# Side-chain swaps in a minibinder against FAM136A

The starting design was a 92-residue minibinder that laid its first helix along the helical surface of its target, FAM136A.

Target sequence: MDQVHVKVQEAVDKHMDELDKACIRKMQVKMFKCSAVCCENHDLSMHQVQECVNRCNAPVMKADQHLQSEMQSFQNRLQRCALDCRDNSQDKLGANPSEKERQQASLALDKCALKCVDTHLAMLPNVFKRIKESINNSV

Starting binder sequence: KKKKSAFLQLLEAIFVIQEALLDFLIKRFGFNPERKAKLEFIKAVLKKSKEEFRKEAEELIEKGDFDSQSEDRFLKNFLKNKSFFKFLSKKL

Computed backbone of the complex, before any changes:
Amino acid sequence: MDQVHVKVQEAVDKHMDELDKACIRKMQVKMFKCSAVCCENHDLSMHQVQECVNRCNAPVMKADQHLQSEMQSFQNRLQRCALDCRDNSQDKLGANPSEKERQQASLALDKCALKCVDTHLAMLPNVFKRIKESINNSV
Amino acid sequence: KKKKSAFLQLLEAIFVIQEALLDFLIKRFGFNPERKAKLEFIKAVLKKSKEEFRKEAEELIEKGDFDSQSEDRFLKNFLKNKSFFKFLSKKL
């Protein structure tokens, strides 16, 4: 039986893999080639080689920070959606809800939660498009 | 026959998103040993928080008592752990 967290994990893993192939892996290749040139320069001291390598790493480290920021923003939006579902479900209950009223509220809560998942998974292509654009612009 | 609600599954999915991100960062950005160690530490903290979440959720399900007071305490604990994890992530 399909579980919500499995559906979310598969979607996120798919987009992460696409981002790696389209963008991150290419940046990492450039980083390693840049670092190799640093190490081949016999005019540099050991300290100067490390500084050279650190400069080669900088674009990849910036991409790392941006990816973290965007994914945290996405996660926070999903969390807010879930909590709004809970709040709306509770607001419809009176002071002494019957068992039937509690069951109806629980079903409404679950329906709302499934909409949160579907809505936010539909946003993932745009989220990752924005991540790619931001990484490409910060080169 | 106690089944995890879609709402509880959604809250668990928030941990899953964070786990996927950390795994990706370790695999692709873990070339710096210091960076990798920090990411692995945060991943270990997240795993502990997810395990605690699952235990609390299972206790709620087994009790069969889904009163709003028990759910409110569960959600407050979830948000508290999330805020702490957000703080740790900023230290990177």
């Amino acid at each position: 039986m399909d579980q919500v967290h499995v559906k979310v994990q598969e979607a996120v893993d798919k987009h992460m893999d696409e981002l790696d192939k389209a963008c991150i892996r290419k940046m990492q290749v450039k980083m390693f080639k840049c670092s190799a040139v640093c190490c081949e320069n016999h005019d540099l001291s050991m300290h100067q080689v490390q500084e050279c390598v650190n400069r080669c790493n900088a674009p990849v480290m910036k991409a790392d920070q941006h990816l973290q920021s965007e994914m945290q923003s996405f996660q926070n939006r999903l969390q807010r959606c879930a909590l709004d579902c809970r709040d709306n479900s509770q607001d419809k209950l009176g002071a002494n809800p019957s068992e039937k009223e509690r069951q109806q509220a629980s079903l409404a809560l679950d329906k709302c939660a499934l909409k949160c998942v579907d809505t936010h998974l539909a946003m993932l292509p745009n989220v990752f498009k924005r991540i790619k654009e931001s990484i490409n612009n910060s080169v | 026959k106690k089944k995890k609600s879609a709402f509880l599954q959604l809250l668990e999915a928030i941990f899953v998103i964070q786990e996927a991100l950390l795994d990706f960062l370790i695999k692709r950005f873990g070339f710096n040993p210091e960076r990798k160690a920090k990411l692995e530490f945060i991943k270990a903290v997240l795993k502990k928080s997810k395990e605690e979440f699952r235990k609390e959720a299972e206790e709620l399900i087994e009790k069969g008592d889904f009163d709003s007071q028990s759910e409110d305490r569960f959600l407050k604990n979830f948000l508290k752990n999330k805020s702490f994890f957000k703080f740790l992530s900023k230290k990177l």

Early in helix 1, binder F7 and L10 sat in a patch formed by target L78, A82, L109, A113 and V117. Further along, binder I17, L21 and F24 followed a hydrophobic strip that included target V8, M16, L67, M71 and F74. Binder R28 and R35 formed salt bridges with target D20 and D64, respectively, while E71 and D72 on binder helix 3 paired with target R86.

All structures and binding effects described here came from computation, not measurement.

## Round 1: D65->L

The D65->L variant was predicted to bind better than the starting design. The loop aspartate had made no lasting contact, and leucine only grazed target S106, but neighbouring binder F66 now rested against target L93 and A105. Replacing the charge with a hydrophobic side chain may have helped the loop settle. This variant became the running best.

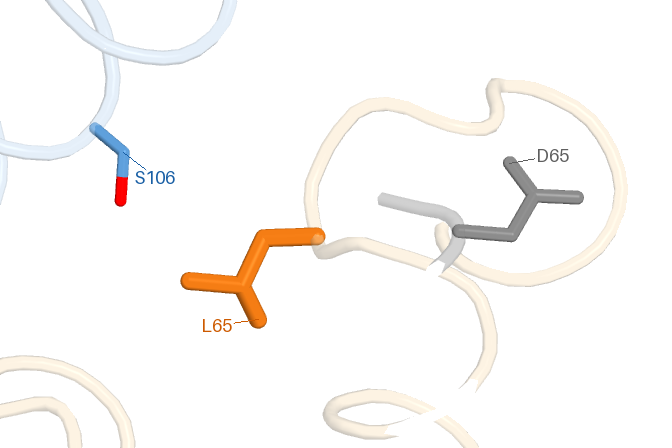
D65->L near target S106, with the old binder laid onto the new pose, the old side chain gray, the new one orange and the target residue blue. Dashes in these pictures mark polar contacts in a single prediction; some don't hold up in repeat predictions, and the text doesn't count them.

## Round 2: A13->Q/F24->W/R28->V/D72->P

Once A13->Q/F24->W/R28->V/D72->P was made, the modelled grip was far looser than that of the running best. Binder Q13 gained a hydrogen bond to target H5, but W24 lost touch with target D20, and V28 and P72 gave up the salt bridges to target D20 and R86. Proline could also have distorted helix 3, although no single cause was isolated.

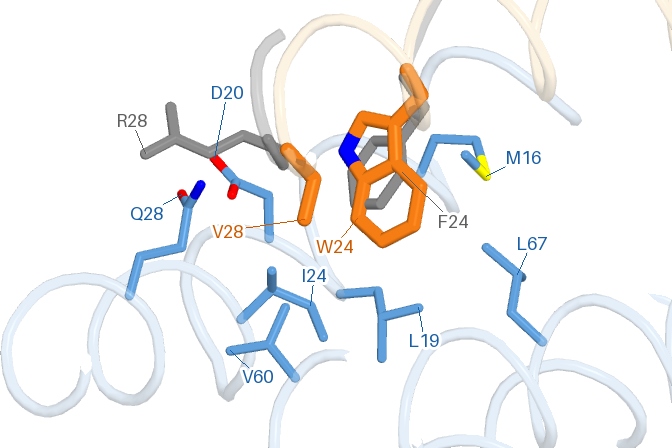
F24->W and R28->V among target M16, D20, I24, Q28 and L67.

## Round 3: I17->F/L21->V/F24->L/L25->R

Here I17->F/L21->V/F24->L/L25->R kept predicted binding steady. On helix 1, F17 reached target V12, M71 and Q75, and R25 formed a salt bridge with target D64, while the smaller V21 and L24 both withdrew from target L67. Gains and losses may have cancelled, and the swaps were not kept.

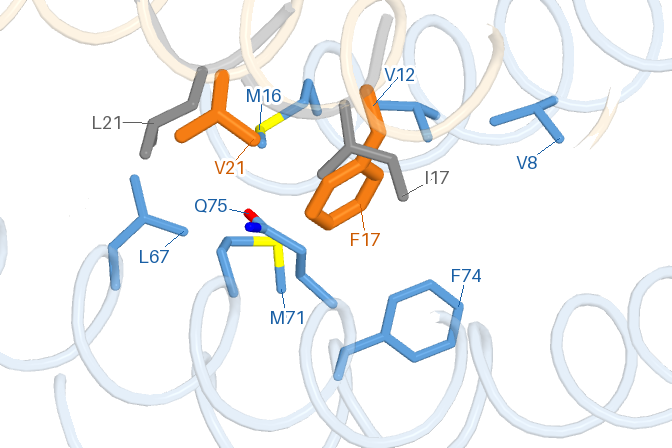
I17->F and L21->V beside target V12, M16, L67, M71 and F74.

## Round 4: N32->M

With N32->M, recognition of the target was expected to continue essentially unaltered. Methionine gave this loop position a new contact with target M61, but binder F31 lost its hold on target N57 and M61, suggesting an exchange with little net gain. Asparagine stayed.

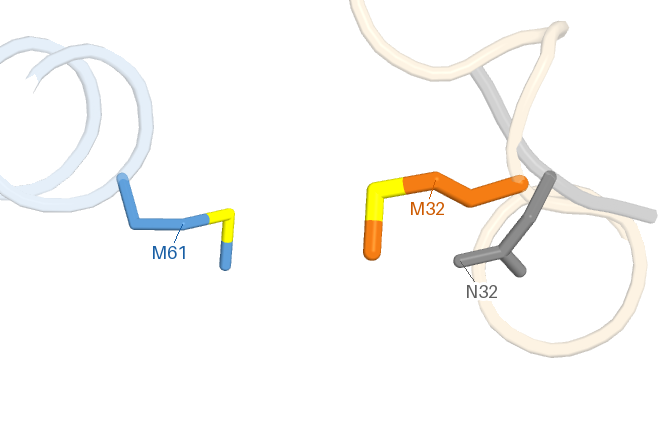
N32->M next to target M61.

## Round 5: A6->Y

The computed affinity with A6->Y roughly equalled that of the running best. At the start of helix 1, tyrosine reproduced alanine's backbone hydrogen bond to target D110 and its packing against target D110 and L114. The ring found no new partner and was not retained.

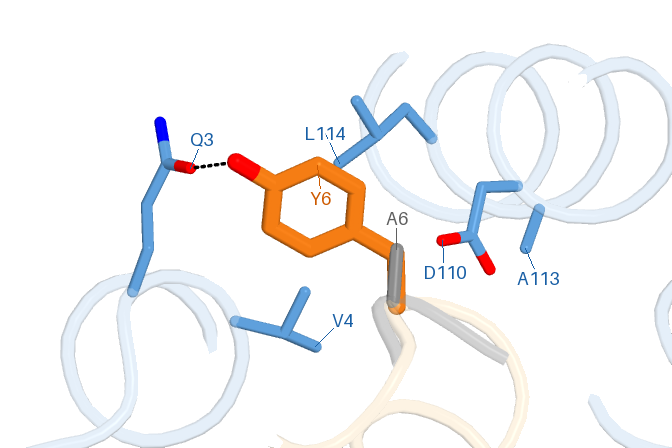
A6->Y near target V4, D110, A113 and L114.

## Round 6: L10->V/V16->I/Q18->L/L25->K

Relative to the running best, L10->V/V16->I/Q18->L/L25->K was predicted to benefit binding. Where binder L25 had simply leaned on target Q68, lysine hydrogen-bonded to it and formed a salt bridge with target D64, a plausible match for this polar patch.

Earlier in the helix, V10 kept target L78, A113 and V117 but released A82. Binder I16 kept the same partners, and L18 still lay against target Q75 without glutamine's hydrogen bond. The credit could not be divided among the swaps, and all four joined D65->L in the running best.

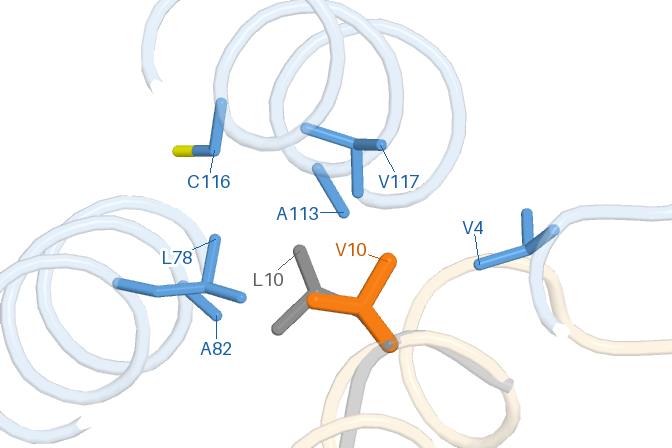
L10->V among target L78, A82, A113 and V117.

## Round 7: V10->W/E12->N/F24->E/F78->H

The V10->W/E12->N/F24->E/F78->H variant was predicted to bind far worse. It could not be placed reliably on the target, so its contacts were unknown. Tryptophan may have overfilled valine's site between target L78, A113 and V117, and binder E24 would have brought a negative charge near target D20.

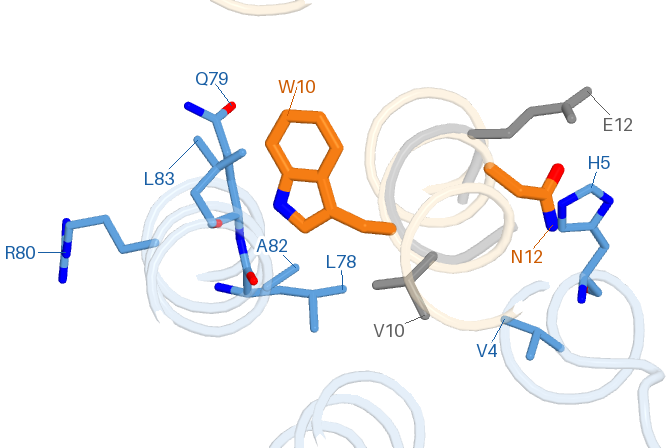
V10->W and E12->N laid onto the earlier design's pose, near target H5, L78, Q79 and A82.

## Round 8: I14->L

Once I14->L was made, the binder was expected to grip more loosely than the running best. Leucine met the same target residues, Q75, L78 and Q79, and even added a backbone hydrogen bond. However, binder F7 lost target L83 and binder V10 lost target L78, so the altered branching may have disturbed how helix 1 was seated.

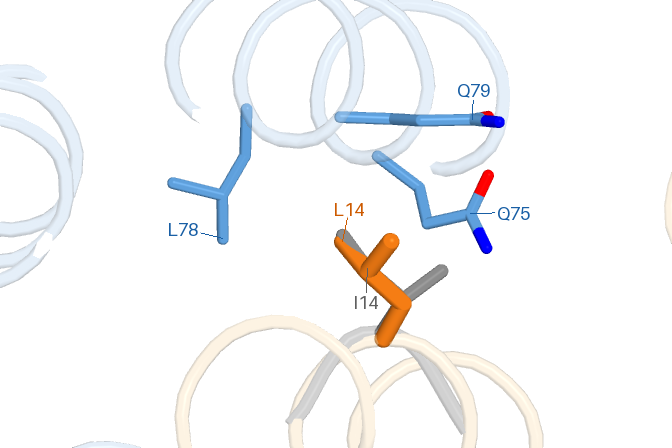
I14->L against target Q75, L78 and Q79.

## Round 9: S70->Q

Here S70->Q lowered predicted binding. Neither side chain at this helix 3 position engaged the target consistently, and the contacts did not explain the loss.

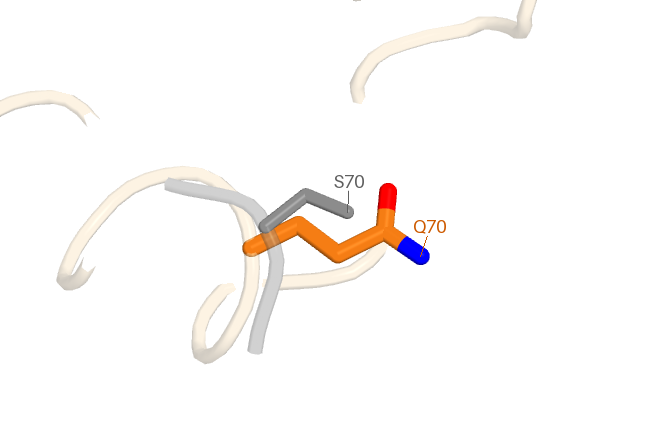
S70->Q, with no target residue close enough to be drawn.

## Round 10: K1->M

With K1->M, modelled recognition remained about the same. The binder's first residue made no sustained contact as either lysine or methionine, and the swap was not adopted.

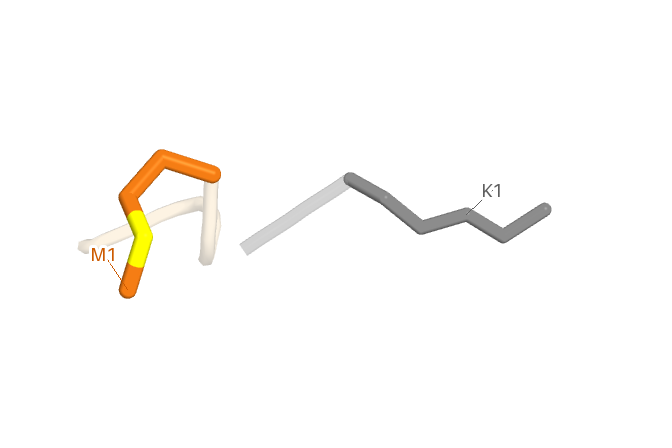
K1->M, with the old binder laid onto the new pose and no target residue near enough to show.

## Round 11: F85->V

The predicted affinity with F85->V was about level with that of the running best. The helix 3 phenylalanine had only brushed target Q72, and valine made no persistent contact. The ring appeared dispensable, but the running best retained it.

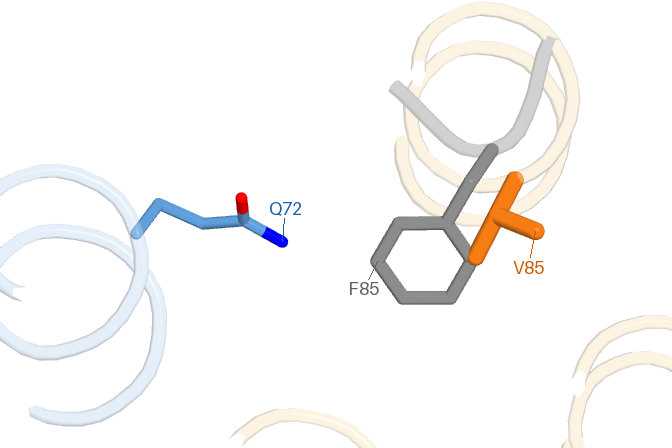
F85->V near target Q72.

## Round 12: A6->G/L11->F/E12->M/L21->F

A6->G/L11->F/E12->M/L21->F was computed to be strongly detrimental to binding. Glycine kept the backbone hydrogen bond but lost alanine's packing against target D110 and L114. Binder F11 pressed more fully against target Q79, A82 and L83, while binder M12 and F21 kept their predecessors' partners. A flexible glycine and two bulky rings may have unsettled helix 1, where Q9, I17 and F24 also lost contacts.

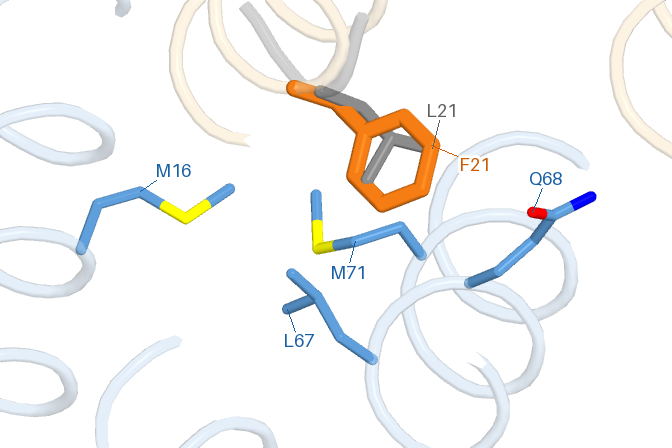
L21->F among target M16, L67, Q68 and M71.

## Round 13: L65->W

The L65->W variant was predicted to bind worse. Leucine had lightly touched target R102, S106 and L109, whereas tryptophan held no stable contact. The larger ring may have fitted this loop position poorly despite being hydrophobic.

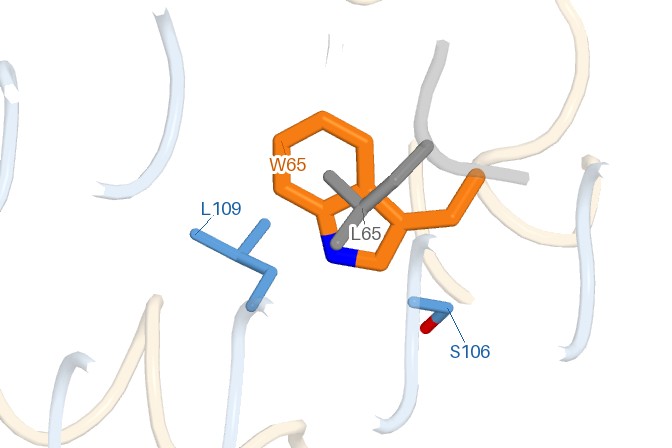
L65->W near target S106 and L109.

## Round 14: F85->N

Once F85->N was made, the modelled grip was looser than that of the running best. Asparagine lost the faint contact with target Q72, and binder F7 and F66 shed some packing. Since valine had been tolerated without touching the target, asparagine's polarity or poor helix-forming tendency was a plausible cause.

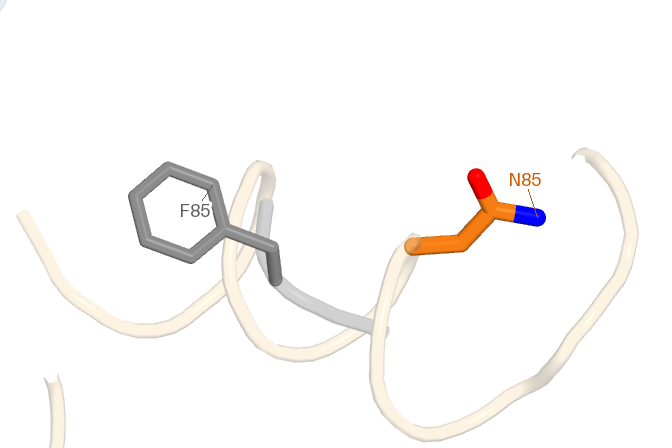
F85->N, with the old binder laid onto the new pose and no target residue close enough to appear.

## Round 15: S5->K/A13->H/K82->Y/F85->S

Here S5->K/A13->H/K82->Y/F85->S sharply lowered predicted binding. Binder K5 gained a hydrogen bond to target S106, and binder H13 reached target V117. Tyrosine at position 82, however, forfeited lysine's hydrogen bonds to target Q75, N76 and Q79. That loss, crowding at position 13 and a polar residue at 85 could each have contributed.

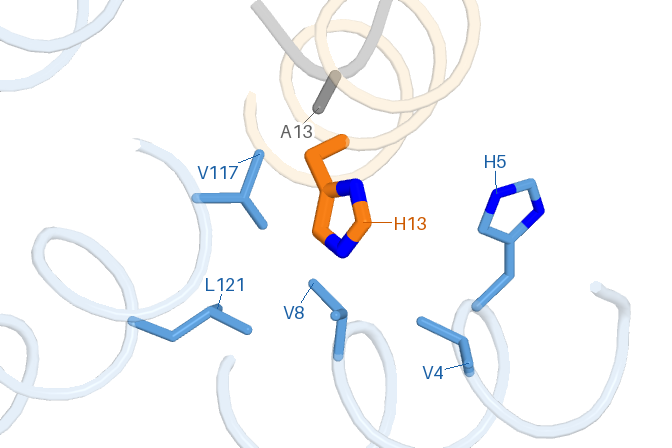
A13->H among target V4, H5, V8, V117 and L121.

## Round 16: L11->M

With L11->M, recognition was expected to deteriorate. On helix 1, methionine settled against target L83, which leucine had only skimmed, but binder F7 lost that same partner. The longer side chain may have displaced a more useful aromatic contact.

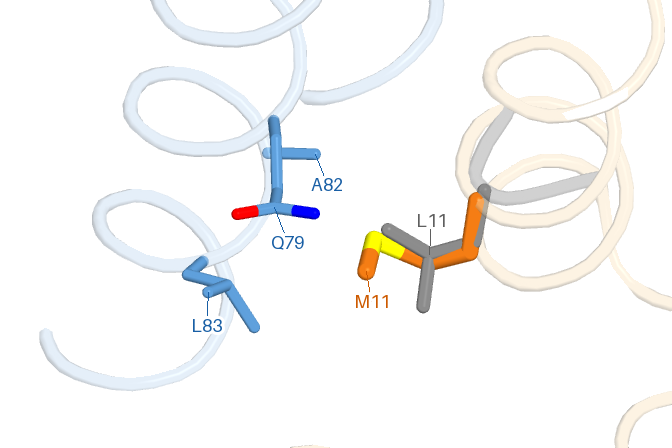
L11->M beside target Q79, A82 and L83.

## Round 17: K4->Y/S5->Y/F7->V/A13->I

The computed affinity with K4->Y/S5->Y/F7->V/A13->I trailed that of the running best. Binder F7 had spanned target A82, L83, R86, L109 and A113, of which valine kept only L109. Meanwhile, binder Y4 found target M1 and binder I13 added target H5 and V117, gains that apparently fell short of replacing the ring.

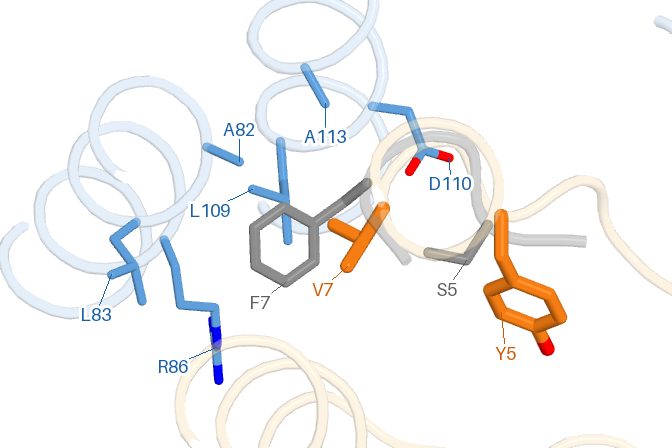
F7->V and S5->Y near target A82, L83, R86, L109 and D110.

## Round 18: F7->V

F7->V alone was predicted to be severely detrimental to binding. Valine again reached only target L109, and the backbone hydrogen bond to target D110 disappeared. This isolated F7 as a likely anchor and suggested that the accompanying swaps in round 17 had together softened its loss.

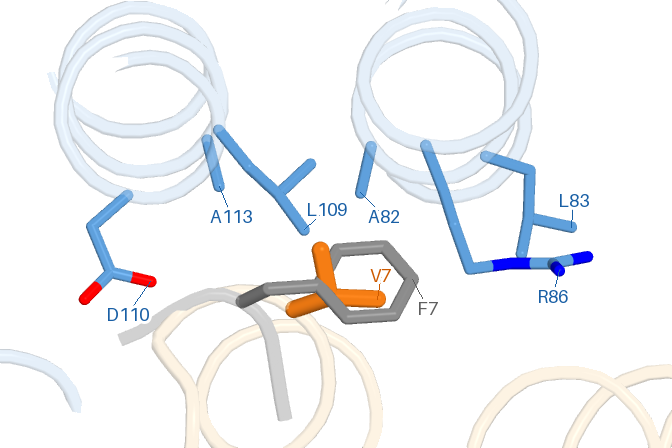
F7->V among target A82, L83, R86, L109, D110 and A113.

## Round 19: I14->S/F29->H/L65->Y/K82->S

The I14->S/F29->H/L65->Y/K82->S variant was predicted to bind worse. Binder S14 hydrogen-bonded to target Q75 but released target L78 and Q79, and binder H29 traded target I24, V60 and D64 for M61. Binder Y65 had no lasting partner, and S82 kept only a hydrogen bond to target Q79. Reduced hydrophobic packing probably contributed, although the effects were not separated.

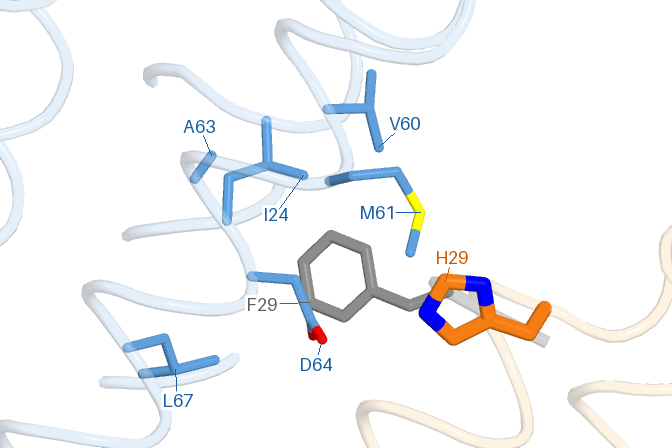
F29->H among target I24, V60, M61 and D64.

## Final design: L10->V/V16->I/Q18->L/L25->K/D65->L

The best design overall came from round 6 and carried the swap from round 1. It was predicted to bind better than the start, with a confidently modelled interface.

Final binder sequence: KKKKSAFLQVLEAIFIILEALLDFKIKRFGFNPERKAKLEFIKAVLKKSKEEFRKEAEELIEKGLFDSQSEDRFLKNFLKNKSFFKFLSKKL

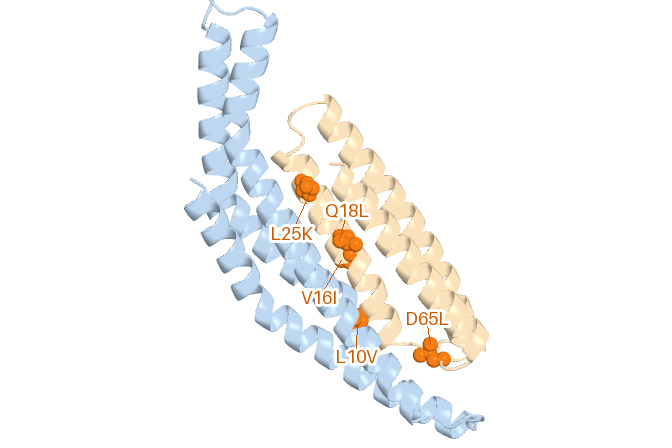
The whole final complex, with the target pale blue, the binder pale orange and the side chains that differ from the start shown as orange spheres.

## What the predictions favored

The predictions favored a closely fitted hydrophobic face on binder helix 1. Single swaps supported the large ring of F7, isoleucine over leucine at 14, and leucine over methionine at 11. Binder V10, I17, L21, F24 and F29 completed this face but were changed only in groups. In the loop before helix 3, leucine at 65 was preferred to aspartate or tryptophan, beside the broadly packed F66.

Around this core, the favored design matched the target's polar residues: binder K25 and R35 with target D64, binder R28 with target D20, binder E71 and D72 with target R86, and binder K82 with target Q75, N76 and Q79. None of these pairings was tested alone.

The predictions argued against shrinking binder F7 to valine and against placing glutamine at 70 or asparagine at 85. Combinations that removed those polar pairings or made the hydrophobic face more polar also fared poorly. Extra bulk at binder positions 6 and 32 brought no predicted gain, and a new contact was a poor guide when a neighbouring residue lost its own.